# A nanobody against a DUF3888 domain-containing protein

Target, a DUF3888 domain-containing protein from Bacillales: MILISIVGTQSLYCNAVGKTPLEDSRELQLQDMLVLLLLPHMQEKLAEVYSDVFTVPGSPDIYPYFVDVKHTERVNGFRGFEFLITLDVHPTVGPHIPVGEDIFTYRISPIGVELKKFEHLKGPNKNDFPPNYQDLLK

Starting nanobody (VHH): QVQLVESGGGLVRTGGSLRLSCAASGSTSGISNMKWYRQAPGLQREWIATIRLNGGADYASSVEGRFTGSRENEETVYLYLNNLEPEDTAVYYCEVFSLSDARFYWGQGTQVTVSS

In silico complex, binder last:
Amino acid sequence: MILISIVGTQSLYCNAVGKTPLEDSRELQLQDMLVLLLLPHMQEKLAEVYSDVFTVPGSPDIYPYFVDVKHTERVNGFRGFEFLITLDVHPTVGPHIPVGEDIFTYRISPIGVELKKFEHLKGPNKNDFPPNYQDLLK
Amino acid sequence: QVQLVESGGGLVRTGGSLRLSCAASGSTSGISNMKWYRQAPGLQREWIATIRLNGGADYASSVEGRFTGSRENEETVYLYLNNLEPEDTAVYYCEVFSLSDARFYWGQGTQVTVSS
Repeated sequence: MILISIVGTQSLYCNAVGKTPLEDSRELQLQDMLVLLLLPHMQEKLAEVYSDVFTVPGSPDIYPYFVDVKHTERVNGFRGFEFLITLDVHPTVGPHIPVGEDIFTYRISPIGVELKKFEHLKGPNKNDFPPNYQDLLK
Repeated sequence: QVQLVESGGGLVRTGGSLRLSCAASGSTSGISNMKWYRQAPGLQREWIATIRLNGGADYASSVEGRFTGSRENEETVYLYLNNLEPEDTAVYYCEVFSLSDARFYWGQGTQVTVSS
């Protein structure tokens, strides 16, 4: 439904699917700030998840621009300061080769940031790598 | 806007070593991982290294063990090229993604020539 709501000269690109905003807003600014603050937590988790899938040492890159906020909710009734946020992350390696899809759900509350759920939906697939980079995978 | 300048290239004999630098300037508060690429005459640009903000590094198999990246600070990385071979002859480029404006930037490149 993005194509209907964003009709303009730049808005016809299919790469604007669902979660790609075409204009700034307070909501986008707040989401981007939250993604930025969560980035170290996600990087730490992905370093663990991908620790043994590559032939050379390293962990995948997370670019905040490619992190998608799937869901947010307030827990515990009106004006309770506990929240859940769900993020869809597409990490990359090397020359920006996609290597997976990982879903994070964090609880944000007065005691801090806590990872409540993690789903490793996809791992690296050798067919996604250009031939000259396939030897990065074990 | 970010400007990247590579330096340290030159002519070196087979088996020799060079240190390349990449220095970022301009609006650099949002730069994070810096990557090295090279392009030999007539070939496509090849990724060879990623240098993370924390100093960690990944390498393409073609250079692993011979090239070492390091990070001086948020704006400057090095690539140490050791045991150079004629096949390493290329223009070496750095790339950065700037979070500040959501854009990729490239430098002009520095020439490395390895003679037999």

Residues are numbered sequentially along each chain, not by an antibody scheme. The site consists mainly of target loops. One stretch, V56 to Y65, presents the acidic D61 and the rings of Y63, P64 and Y65, mostly to the binder's CDRs. Another carries G94, P95 and H96, and meets both CDR residues and the binder's framework aromatics, Y37 and W47.

All structures and binding outcomes here are computed, and none has been tested by experiment. Each design makes one swap in the running best, which at first is the starting nanobody.

## Around the target's D61, Y63 and H96

The first swap is K35H, in CDR1. The binder's K35 forms a salt bridge with target D61, hydrogen-bonds to the backbone of G94 and lies against H96. According to the structural model, K35H greatly decreases binding, and no reliable pose emerges. Histidine is shorter than lysine and mostly neutral, so it probably cannot link these target loops in the same way.

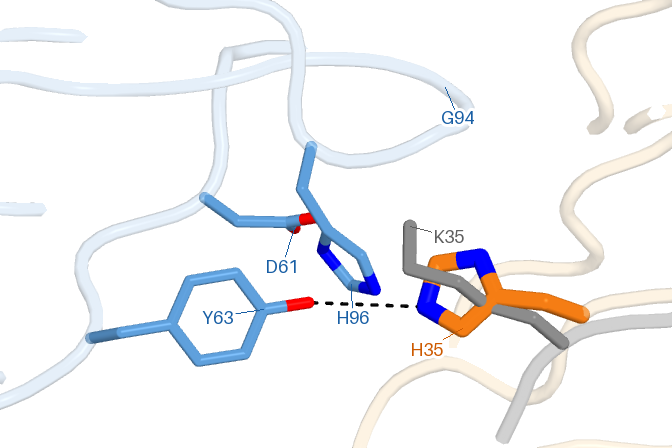
K35H near target D61, Y63, G94 and H96, with the old side chain gray, the new one orange and target residues blue. Here and below, any dashes link polar atoms that lie close in one sampled model; some don't hold up in repeat predictions, and the text doesn't count them.

In CDR3, F104R replaces a phenyl ring that rests on target H96. This swap is expected to lower affinity sharply. The binder can no longer be placed with confidence, which suggests that a flexible, charged side chain is a poor substitute for a nonpolar face beside the histidine.

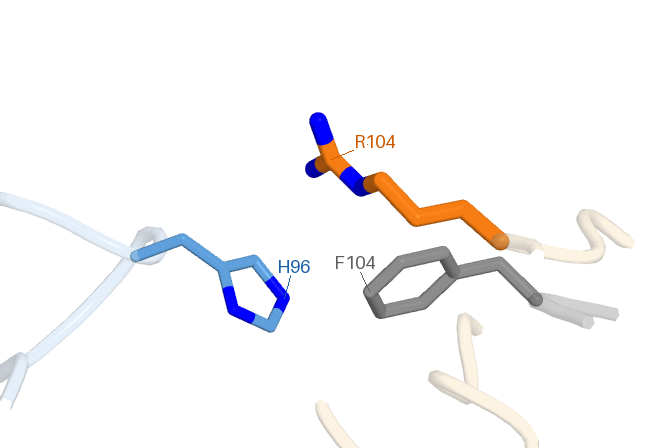
F104R beside target H96.

Consider F97Q, also in CDR3, where the original ring leans on target Y63. In the prediction it worsens binding severely, leaving the docking uncertain. The polar amide of glutamine probably gives up hydrophobic contact with the tyrosine and is costly to remove from water.

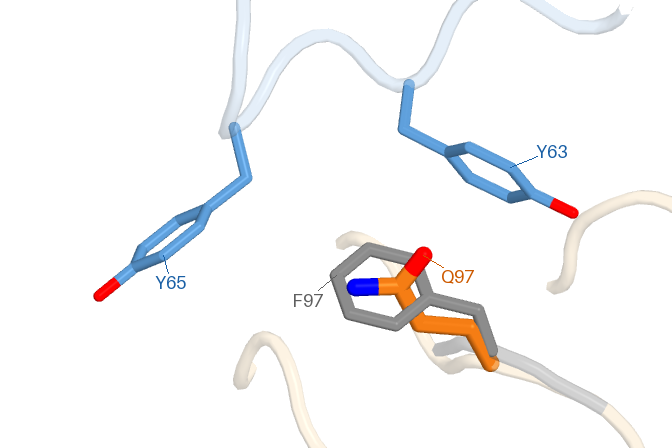
F97Q laid onto the earlier design's pose, with target Y63 and Y65.

E95D shortens a CDR3 side chain that hydrogen-bonds to target H96. The variant's predicted binding falls far below that of the running best, and its position on the target is unresolved. Since aspartate keeps the charge and loses only a methylene, the reach of the carboxylate appears to matter.

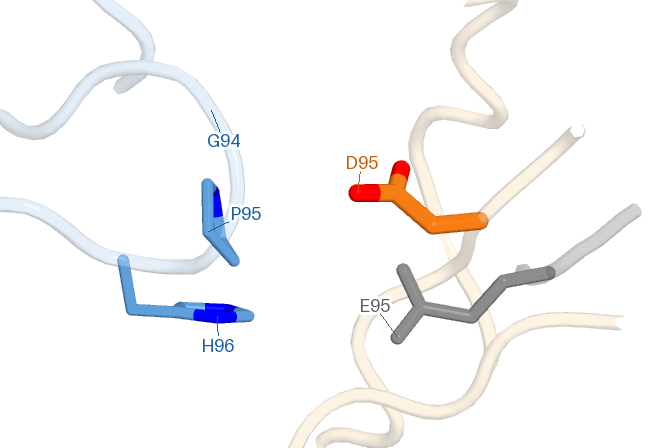
E95D with target G94, P95 and H96.

K35N puts an amide in place of the binder lysine that touches target D61, G94 and H96. According to the structural model, it decreases binding markedly, with no dependable arrangement of the complex. Asparagine can donate hydrogen bonds, but like histidine it lacks the length and steady positive charge that this position seems to need.

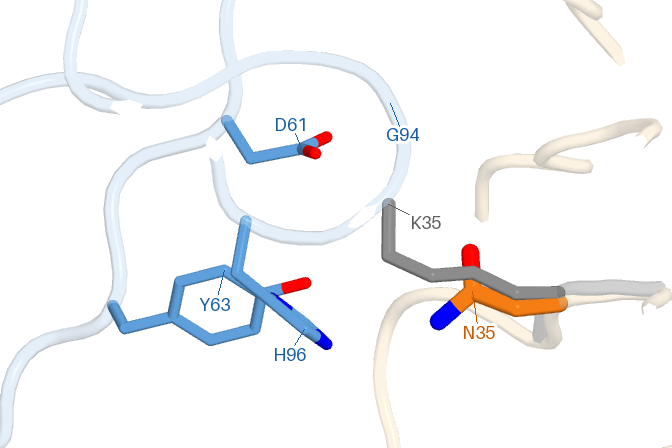
K35N superimposed on the earlier design's pose, with target D61, Y63, G94 and H96.

## The CDR2 and CDR3 flanks

D58S removes a negative charge from CDR2, where the aspartate sits against target G58. The swap is expected to lower affinity. The binder adopts a different pose, in which its S58 touches target P40. The aspartate may help to settle the orientation of this particular design, although its modest contact does not explain the move.

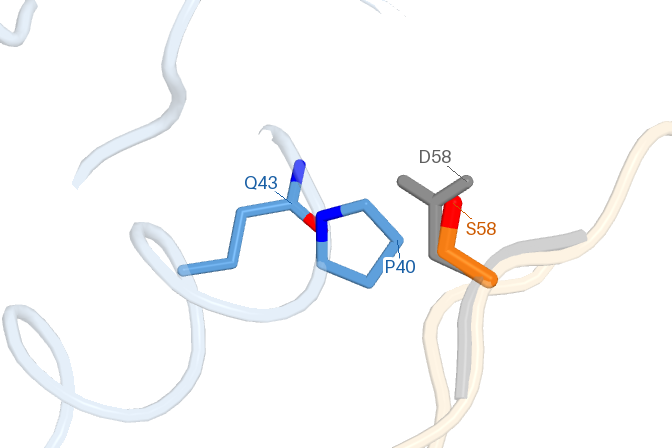
D58S with target P40 and Q43, the old binder laid onto the new pose.

Consider F104S, which exchanges the binder's ring against target H96 for a small hydroxyl side chain. It worsens modelled binding, plainly though less drastically than arginine does, and yields no trustworthy pose. Both replacements remove a broad nonpolar surface, the likely common cause.

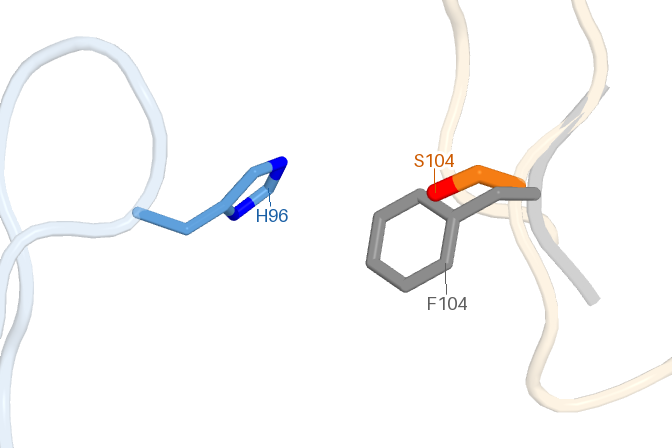
F104S next to target H96.

F97I offers an aliphatic side chain in place of the binder ring that meets target Y63. In computed binding, the variant underperforms the running best by a wide margin, and its contacts cannot be assigned. Hydrophobicity alone is apparently insufficient. Isoleucine branches at the beta carbon, which may crowd its neighbours or misdirect the side chain.

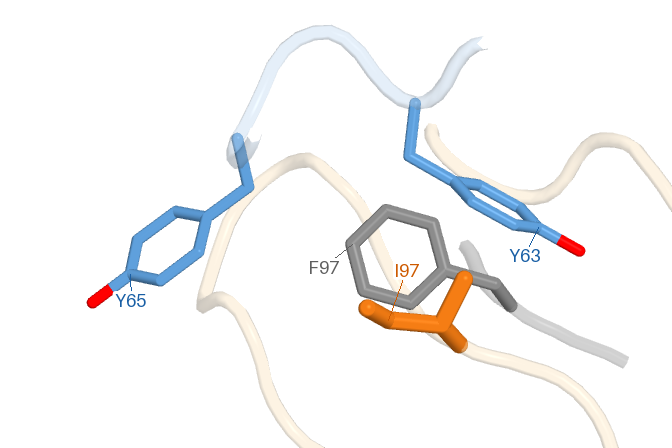
F97I with target Y63 and Y65.

T50H enlarges a CDR2 residue that only grazes target D61 and G94. According to the structural model, it strongly decreases binding, and the binder finds no convincing placement. These target residues are also partners of the binder's K35, so an imidazole may intrude on that polar network. A light contact need not mean that there is room to spare.

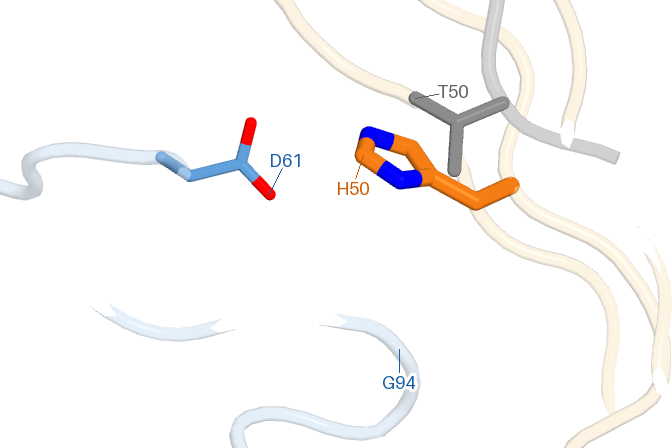
T50H near target D61 and G94.

## CDR1, CDR3 and the target's Y63

S32F introduces an aromatic ring into CDR1, where serine makes no consistent contact with the target. The swap is expected to raise affinity, and this design becomes the running best. F32 nestles against target L39, in a helix, and against Y63 and P64 in the loop. Elsewhere, binder F97 gains contact with target F66, while binder D58 comes close to the like-charged target D61. The benefit probably comes from covering a hydrophobic patch that serine leaves unused.

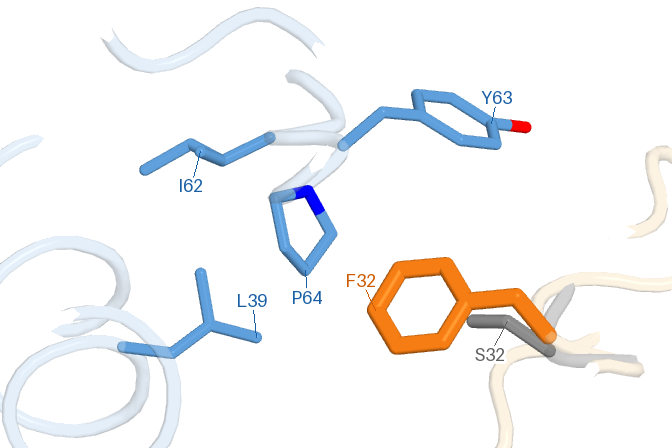
S32F with target L39, I62, Y63 and P64, the old binder laid onto the new pose.

With S32F carried forward, consider F97P, at a binder position now touching target Y63 and F66. It worsens predicted binding greatly. P97 still meets Y63 but not F66, and the pose shifts: binder F32 loses target P64, and binder D58 moves away from target D61. Proline constrains the backbone and removes an amide hydrogen, so it may distort CDR3 as well as offering less surface.

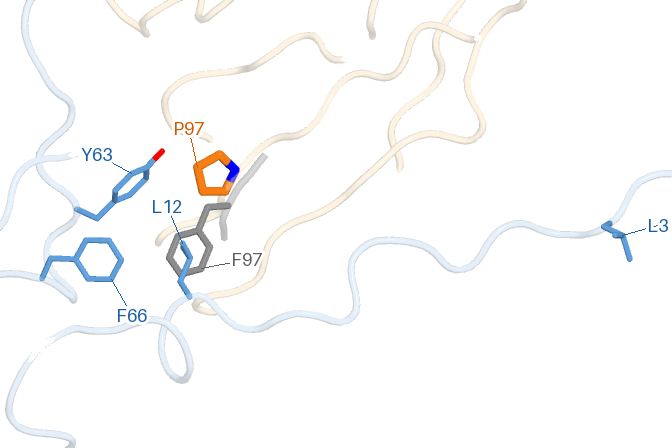
F97P with target L3, L12, Y63 and F66.

## Charges near the target's D61

D58S is now made in the presence of F32. Here the binder's aspartate touches target G58, hydrogen-bonds to the backbone of S59 and lies near the negative D61. The variant's predicted binding parallels the running best, and the swap is not kept. S58 only brushes target P57 and G58. Relief of charge repulsion may offset the lost contacts. The contrast with the earlier D58S design also suggests that F32 makes the pose less dependent on this residue.

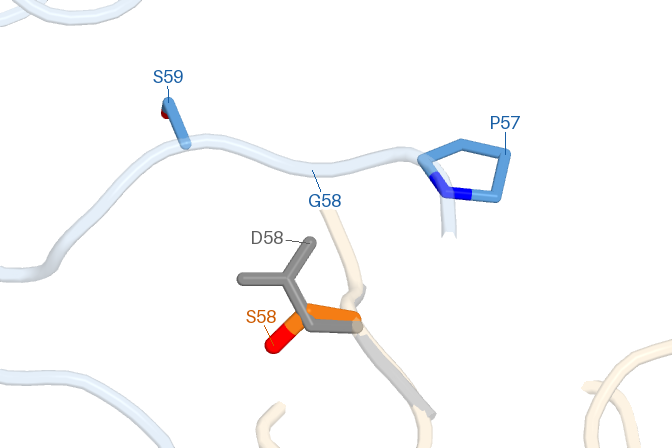
D58S with target P57, G58 and S59.

K35N likewise returns in the F32 background, where the binder's lysine retains its salt bridge to target D61 and its contacts with G94 and H96. According to the structural model, the swap decreases binding steeply, again without a well-defined complex. The added hydrophobic contact apparently cannot stand in for the lysine's polar interactions.

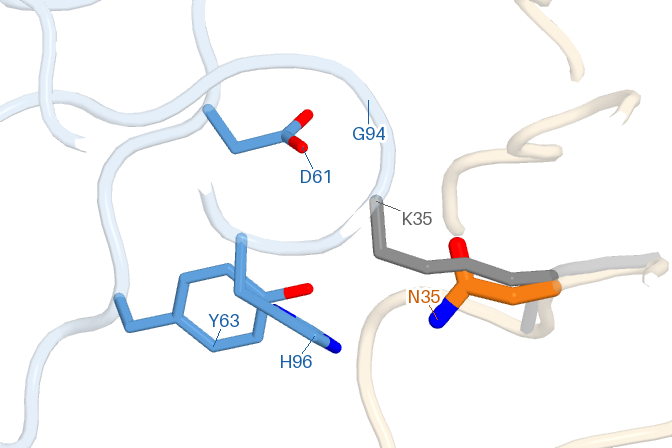
K35N placed on the earlier design's pose, beside target D61, Y63, G94 and H96.

## Aromatic side chains of CDR3 and CDR2

Y105L replaces a CDR3 tyrosine that has no lasting contact with the target. It is expected to leave affinity essentially intact, and the running best stays as it is. L105 also stays clear of the target, but other contacts change. Binder E95, F97 and F104 gain packing against target H96, Y65 and Y63, respectively. Binder R52 loses its salt bridge to target D61, and binder E64 and L99 part from target V56 and P64. These gains and losses may roughly cancel.

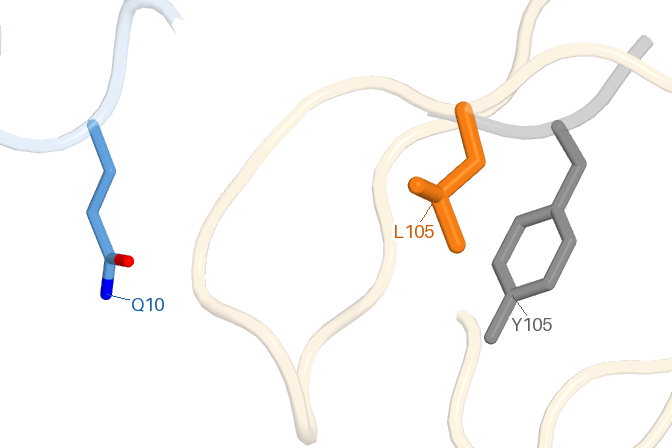
Y105L with target Q10.

Consider F97L, which puts leucine in place of the binder ring touching target Y63 and F66. It improves modelled binding and joins S32F in the running best. L97 keeps the contact with Y63 and gives up F66. The backbones of binder L99 and A102 gain hydrogen bonds to target Y65, and binder S61 gains one to target T55, although binder F32 loses target P64.

A plausible reading is that the smaller side chain lets CDR3 settle against the target loop. Leucine is nonpolar, unlike glutamine, and has neither the beta branch of isoleucine nor the backbone constraint of proline. The comparison is imperfect, because the glutamine and isoleucine designs lack F32.

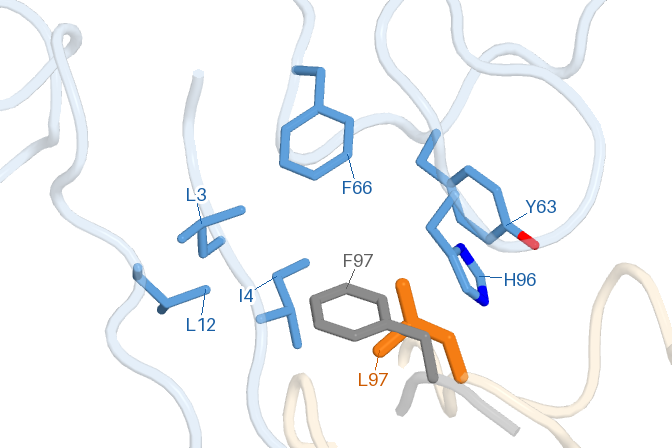
F97L with target L3, I4, L12, Y63, F66 and H96.

Y59R brings a positive charge to a CDR2 position where tyrosine just skims target V56. The variant's computed binding is on a par with the running best, and the swap is not adopted. R59 makes only glancing contact with target V56 and L136. Binder R52 gains a hydrogen bond to the backbone of target S59, while binder F32 loses target L39. Position 59 seems too peripheral for either side chain to contribute much.

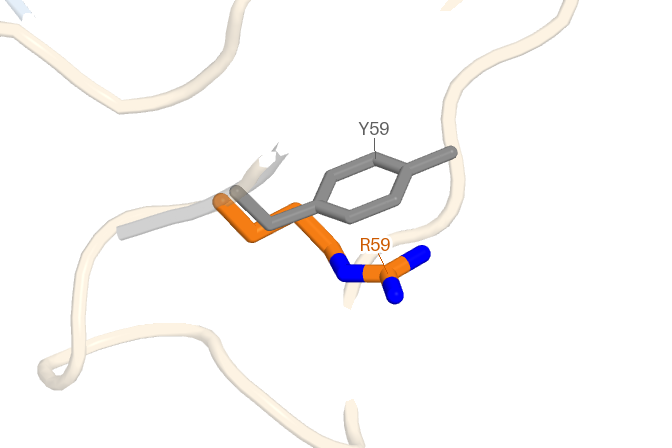
Y59R, with no target residue close enough to be drawn.

## The interface as a whole

The best design overall carries S32F and F97L. Its predicted binding is far better than that of the starting nanobody, and its interface is modelled with confidence.

Final sequence: QVQLVESGGGLVRTGGSLRLSCAASGSTSGIFNMKWYRQAPGLQREWIATIRLNGGADYASSVEGRFTGSRENEETVYLYLNNLEPEDTAVYYCEVLSLSDARFYWGQGTQVTVSS

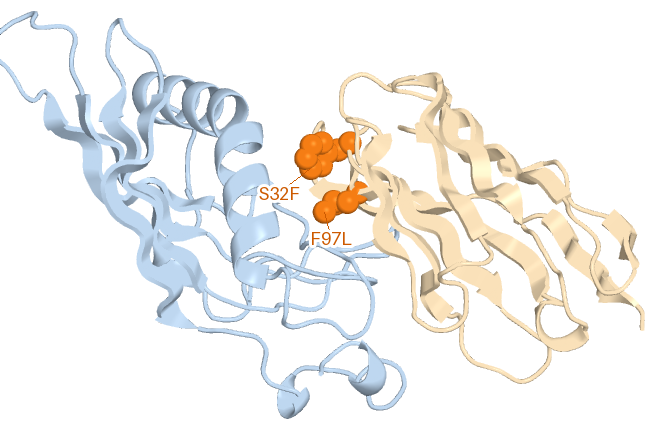
The whole final complex, with the target pale blue, the binder pale orange and the side chains changed by S32F and F97L as orange spheres.

The predictions favor a closely fitted polar centre surrounded by nonpolar contacts. At the centre, binder position 35 calls for the long, positive lysine to join target D61 to G94 and H96, and position 95 for a glutamate that reaches target H96. Around them, the preferred binder residues are phenylalanine at 32 against target L39 and Y63, leucine at 97 against Y63, and phenylalanine at 104 against H96 and, in the final complex, I4, S5 and I6.

Other binder contacts are present but untested by swaps: N33 with target D61, Y37 and W47 around target P95, and L99 and A102 with target Y65. Binder positions 59 and 105 tolerate the replacements tried, while serine at 58 is tolerated only alongside F32. The predictions argue against short, neutral residues at 35, a shorter acid at 95, a bulky histidine at 50, polar or charged residues at 104, and a polar side chain, a beta branch or proline at 97.